# Side-chain swaps in a minibinder against a Brevibacillus KWG repeat protein

The target is a KWG repeat protein from Brevibacillus, possibly a single domain of it.

Target sequence: MIKPQFDQANKFVNRIAKVMINGKVAYINEKGKVLLKTAYTEAGDFHQGLAWILSNGKVGYIDTKGKLVIKPRFEPDYGMDTSAGDFQSNGLAPALLNGKWGFINKKGVWVIKPQFAWVRSISPAGFAVVGVQ

Starting minibinder: SKTIEFDPDNLTDAEAERIQRFFERAVEELAAEAGDEPSLIVSKPRPAPGGLARLELTLVPIAALAQ

Predicted complex (target, then binder):
């Protein structure tokens, strides 16, 4: 049961739900216990053990203990698809740099260099569609 | 690959819905065709005869795109 003190109810992803506590992103279990509080005002759900975060206008990634694993250096997606930066089941995440999308591994290293005009993630399969110029 | 042609100068609401349904179905079919091979679906606009536009969706293995 979710306690009424959370600002927004979010669906659970891999048994962890993203919530807002005093304007900051936090994560709870299915019993409503706070597993992690962060200092970030914008962040994604955990996928493949990592969640994107926005810091100083750049996107990076934290692990489930809140450790910064990939330093903020990618561009935020100003589109409305907040799932675009989620890690997929193949261990890759779409990332935006210099206006182009590529795909990074869990160490933040390009597997596919930035080259696509747009990306759409396909959940729950962890599949992606990309657009060429 | 999956393709659709449309008149880019006459995009009615009905044509937009037709293109959207094509996109959704094509993605579902191509994802199923990938099986366990890590792949992307690459959407590429192309010109077509008679002033039409063509949208082509192709399944591409990630190994073919990796550096």
């Amino acid at each position: 049961m979710i306690k009424p003190q959370f600002d927004q109810a979010n669906k659970f992803v891999n048994r962890i739900a993203k919530v807002m506590i005093n304007g900051k992103v936090a994560y709870i279990n299915e019993k409503g216990k706070v597993l992690l509080k962060t200092a970030y005002t914008e962040a994604g759900d955990f996928h493949q053990g990592l969640a994107w975060i926005l810091s100083n206008g750049k996107v990076g990634y934290i692990d489930t203990k809140g450790k910064l694993v990939i330093k903020p250096r990618f561009e935020p997606d100003y589109g409305m698809d907040t799932s675009a930066g989620d890690f997929q089941s193949n261990g890759l995440a779409p990332a935006l740099l210099n206006g182009k999308w590529g795909f990074i591994n869990k160490k933040g290293v390009w597997v596919i260099k930035p080259q696509f005009a747009w990306v759409r993630s396909i959940s729950p399969a962890g599949f992606a569609v990309v657009g060429v110029q | 690959s999956k393709t659709i042609e449309f008149d880019p100068d006459n995009l009615t609401d009905a044509e937009a819905e037709r293109i959207q349904r094509f996109f959704e179905r094509a993605v579902e079919e191509l994802a199923a065709e990938a099986g366990d091979e890590p792949s992307l679906i690459v959407s590429k606009p192309r010109p077509a005869p008679g002033g039409l536009a063509r949208l082509e969706l192709t399944l591409v293995p990630i190994a073919a795109l990796a550096q």

All structures and binding effects described here come from computation, and none has been measured.

## The binder's second strand

The first step, L40F, replaces a leucine on the binder's second strand that rests against the target's Phe103, Phe116 and Val130. The variant ranks far worse than the parent (the best design so far, here the starting one). No reliable pose emerges, so the cause is uncertain, though a rigid phenyl ring may fit poorly in this setting.

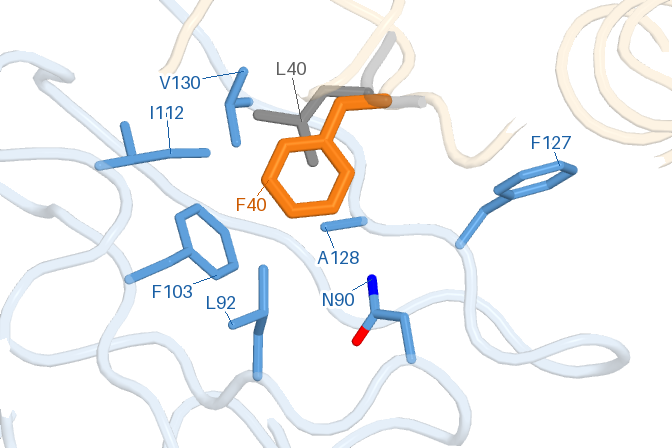
L40F near the target's Phe103, Phe127 and Val130, with the old side chain gray, the new one orange and target residues blue. Only one of the repeated predictions is pictured each time, with dashes for its possible hydrogen bonds; the description keeps to bonds found in a majority of the models.

Next comes S43V. Binder Ser43 touches the target's Trp118, and its backbone hydrogen-bonds to Val130 and Val132. Predicted binding is essentially unchanged, and the parent stays. Valine keeps these contacts, while binder Pro45 picks up the target's Gln133. Backbone pairing may matter more here than the serine hydroxyl.

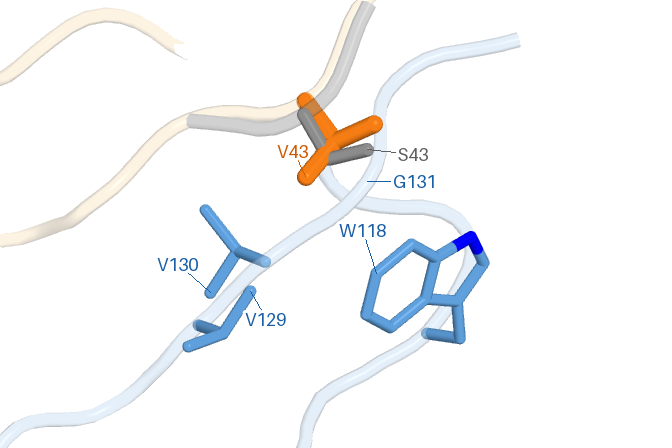
S43V beside the target's Trp118, Val129 and Val130.

The third step combines V42F and A66F. Binder Val42 sits against the target's Val130, while Ala66, in the second helix, grazes Val111 and Ile112. The pair falls far behind in the prediction and yields no trustworthy complex. Either large ring could crowd the interface, but their effects cannot be separated.

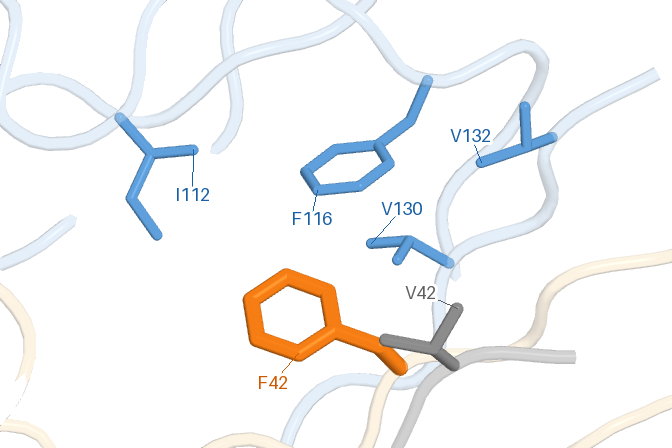
V42F near the target's Phe116, Val130 and Val132.

## The surface around the target's Phe127

A31I changes an alanine in the binder's first helix that touches the target's Phe127. This design ranks better and becomes the parent. Ile31 keeps Phe127 and also reaches Ala125, although binder Val27 loses contact with Val129. The larger nonpolar side chain probably covers this hydrophobic patch more fully.

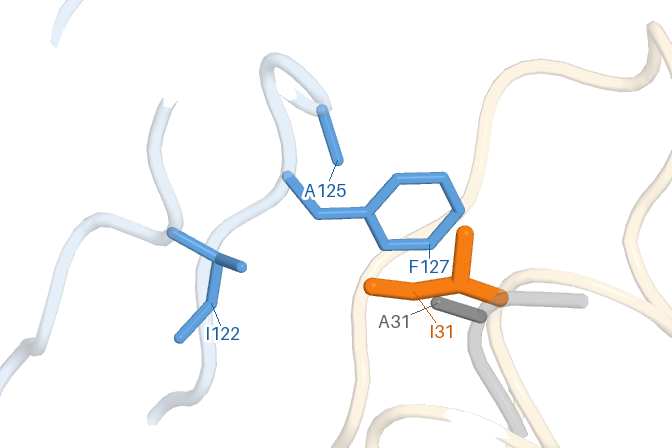
A31I with the target's Ile122, Ala125 and Phe127.

S39I and A66N then arrive together. Binder Ser39 only brushes the target's Phe127, and Ala66 now lies against Val111. Predicted binding is much weaker, and neither swap is kept. Without a dependable pose, the loss cannot be traced to the added bulk at 39 or the polar amide at 66.

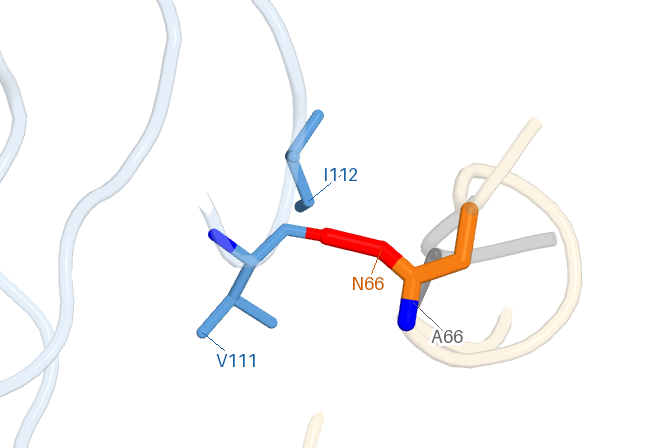
A66N beside the target's Val111 and Ile112.

The swap I41D concerns a binder residue whose side chain meets the target's Phe127 and Val129 and whose backbone hydrogen-bonds to Ala128 and Val130. It ranks far worse, with no convincing placement on the target. A carboxylate is costly to bury among nonpolar groups, and aspartate is a poor strand former, so both packing and pairing may suffer.

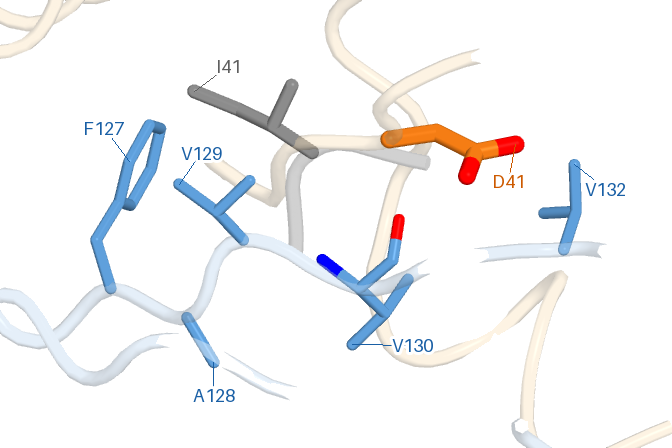
I41D alongside the target's strand from Phe127 to Val130.

With I31S, serine replaces the binder isoleucine that spans the target's Ala125 and Phe127. The variant comes out behind in the prediction, so Ile31 stays. Serine touches Phe127 but no longer Ala125, and binder Phe23 loses the target's Arg120. Since isoleucine outranks both alanine and serine, nonpolar reach seems to be what this site rewards.

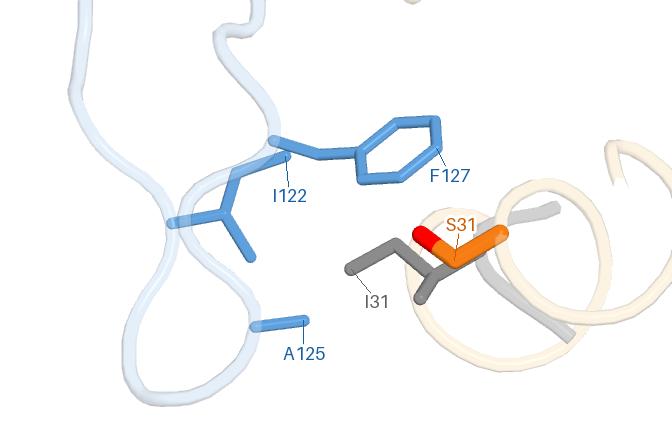
I31S near the target's Ala125 and Phe127.

## Position 40 and the loop before it

The eighth step pairs L40Y with V42T. In the parent, binder Leu40 contacts the target's Phe103 and Val130, and Val42 also contacts Val130. Predicted binding is stronger, and both swaps are carried forward. Tyr40 hydrogen-bonds to the target's Asn90 and nestles against Phe103, Ile112, Phe127 and Ala128, while Thr42 keeps Val130 and adds Val132.

A ring tipped with a hydroxyl plausibly suits a nonpolar pocket with a polar rim, which could explain the contrast with phenylalanine. However, phenylalanine was tried without Ile31 or Thr42, and the present gain belongs to the pair of swaps.

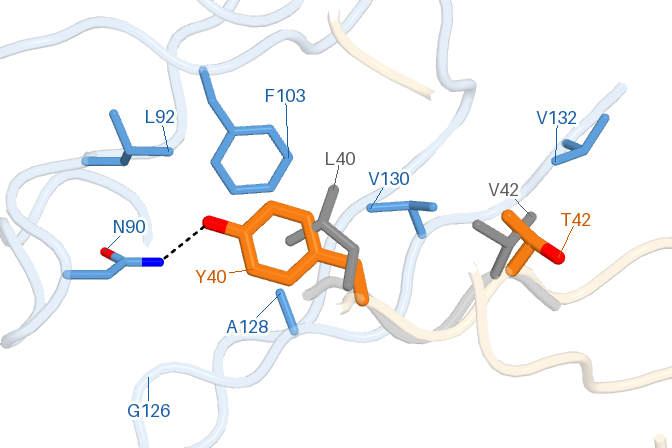
L40Y and V42T with the target's Asn90, Phe103, Val130 and Val132.

Y40M alters only that binder tyrosine, with its bond to Asn90 and its packing in the pocket. The design ranks worse, and tyrosine is retained. Methionine still meets the target's Phe103 and Ile112, but gives up Phe127, Ala128 and the hydrogen bond. This suggests that tyrosine contributes in its own right, through its ring, its hydroxyl or both.

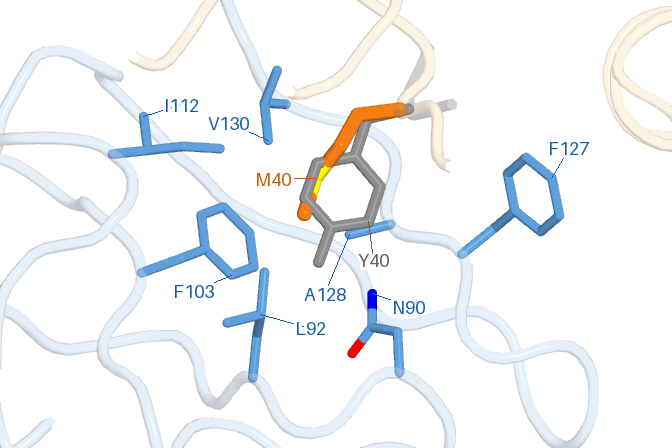
Y40M among the target's Asn90, Phe103, Ile112 and Phe127.

D36S lies in the binder loop leading into the second strand, where Asp36 has no consistent contact with the target. It comes out ahead in the prediction and joins the parent. Ser36 has no lasting contact either, but Tyr40 gains a hydrogen bond to the target's Gln88. The effect is presumably indirect, perhaps through loop shape or the removal of a negative charge.

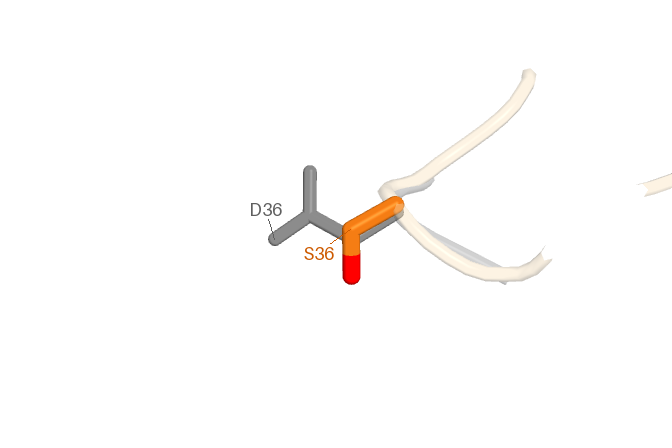
D36S, with no target residue close enough to be drawn.

## Along the paired strand

K44M and A66E change binder residues that lean on the target's Val132 and Val111, respectively. Together they rank far worse, and no credible pose is found. Glutamate may sit badly beside a nonpolar valine, or the lysine may be missed. Every variant altered at 66 has fared badly, but each also carried a second swap.

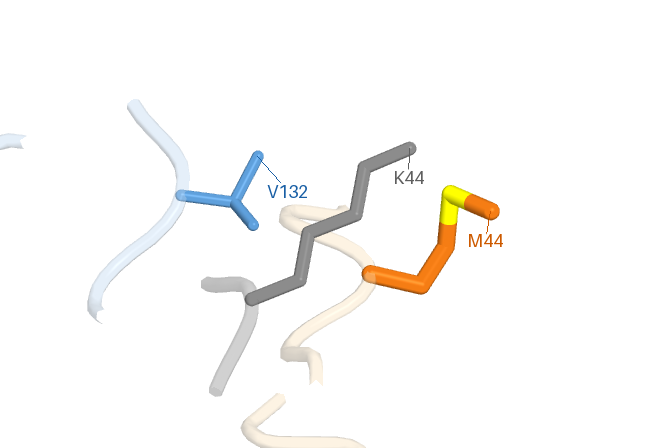
K44M beside the target's Val132, with the variant laid onto the parent's pose.

S43I returns to the binder serine that touches the target's Trp118 and pairs with Val130 and Val132. The predicted binding is far weaker, so serine remains. Isoleucine preserves those contacts and adds Val129, but binder Phe23 loses both Trp118 and Val129. Valine was tolerated in an earlier parent, so isoleucine's extra carbon may be enough to push Phe23 away. Gaining a contact can thus cost a neighbour its own.

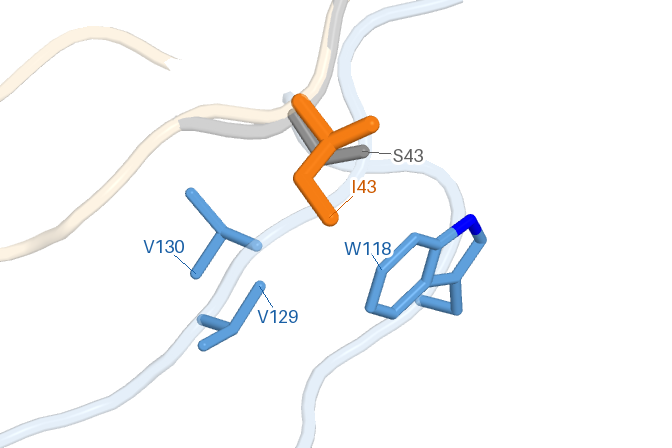
S43I with the target's Trp118, Val129 and Val130.

In P45M, the binder proline being replaced makes only glancing contact with the target's Val132. The ranking hardly moves, and the parent is kept. Methionine is just as peripheral, which probably explains the indifference. Binder Lys44 loses Val132 and Tyr40 loses its bond to Gln88, so that bond alone may not account for the benefit of D36S.

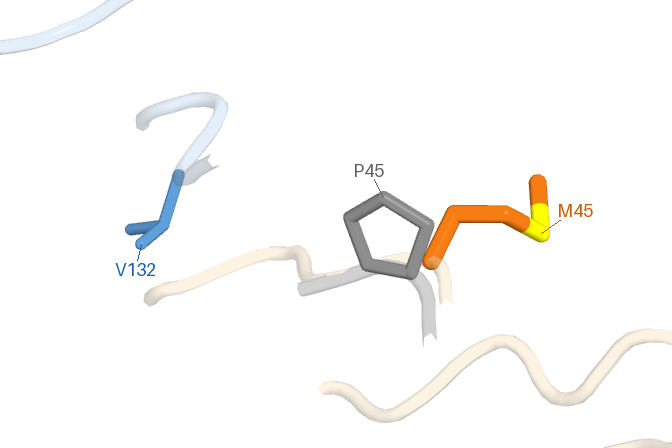
P45M near the target's Val132.

Another step combines S39R with L59I, on the binder's second and third strands, where both old residues just skim the target's Phe127. The variant lands far behind in the prediction and is dropped. Arg39 and Ile59 both pack against Phe127, while binder Ala66 loses Val111. These contacts do not readily explain so large a loss, and neither swap can be singled out.

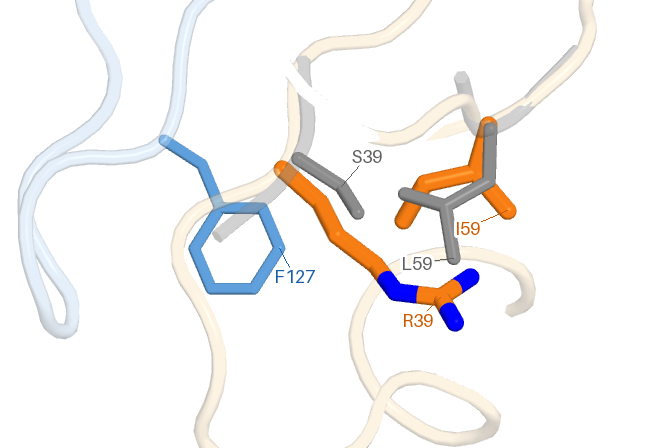
S39R and L59I around the target's Phe127.

Y40T is tried with P45W. Binder Tyr40 hydrogen-bonds to the target's Gln88 and Asn90 and fills the pocket by Phe103, whereas Pro45 grazes Val132. This combination ranks far worse and gives no reliable complex. Threonine is probably too short to fill the pocket or bring its hydroxyl to the rim, though the bulky tryptophan may share the blame.

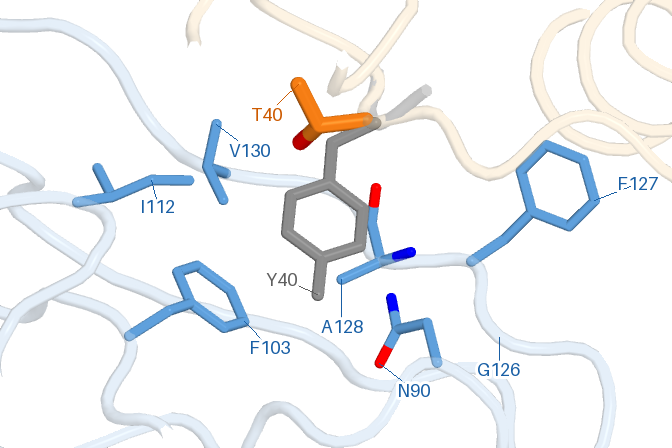
Y40T near the target's Asn90, Phe103 and Phe127, with the variant laid onto the parent's pose.

Y40K and S43D replace the same pocket tyrosine and the binder serine next to the target's Trp118. Predicted binding is much weaker, and the parent stands. The pose is too uncertain to read, but both swaps bring charge into largely nonpolar surroundings, and either could be responsible.

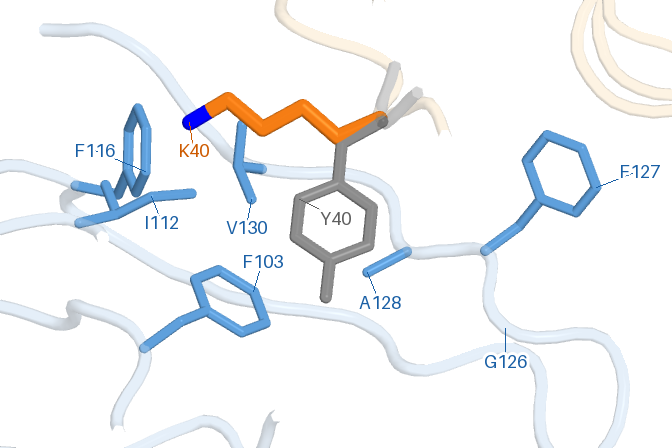
Y40K near the target's Phe103, Ile112 and Phe127, with the variant laid onto the parent's pose.

## What the target wants from a binder

The best design carries A31I, D36S, L40Y and V42T. It ranks far better than the start, and its interface is predicted with confidence.

Final sequence: SKTIEFDPDNLTDAEAERIQRFFERAVEELIAEAGSEPSYITSKPRPAPGGLARLELTLVPIAALAQ

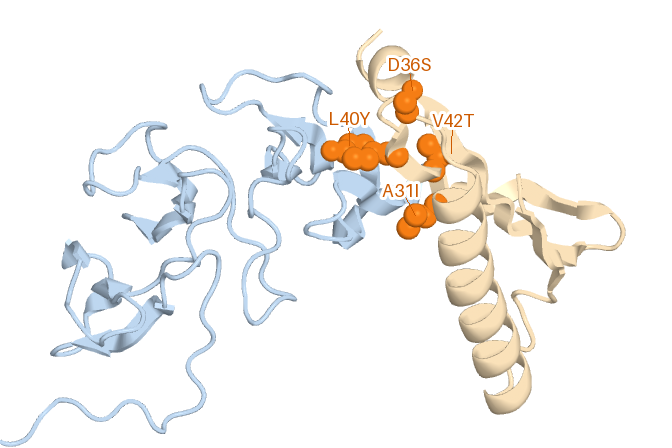
The final complex, with the target pale blue, the binder pale orange and the side chains that differ from the start as orange spheres.

The predictions favor a binder strand that pairs, through the backbones of residues 41 and 43, with the target's Ala128, Val130 and Val132. On that strand they favor tyrosine at 40, with its ring by the target's Phe103 and its hydroxyl toward Gln88 and Asn90. Position 41 appears to need a nonpolar strand former such as isoleucine, and 43 a small residue, serine or at most valine. Threonine suits 42, although it was tested only alongside Tyr40.

The binder's helices supply flanking hydrophobic cover. Isoleucine is preferred at 31, over the target's Phe127, and Phe23 lies on Trp118, Arg120 and Val129. Ile62 and Leu65 cover Ile112 and its neighbours, though neither they nor Phe23 were varied. Away from the contact surface, serine is favored over aspartate at 36.

The predictions argue against aspartate at 41, isoleucine at 43, small residues at 31, and phenylalanine or methionine at 40. Charge at 40 or 43, a large ring at 42, and changes at 39, 44, 59 or 66 also warrant caution, though that evidence comes only from paired swaps.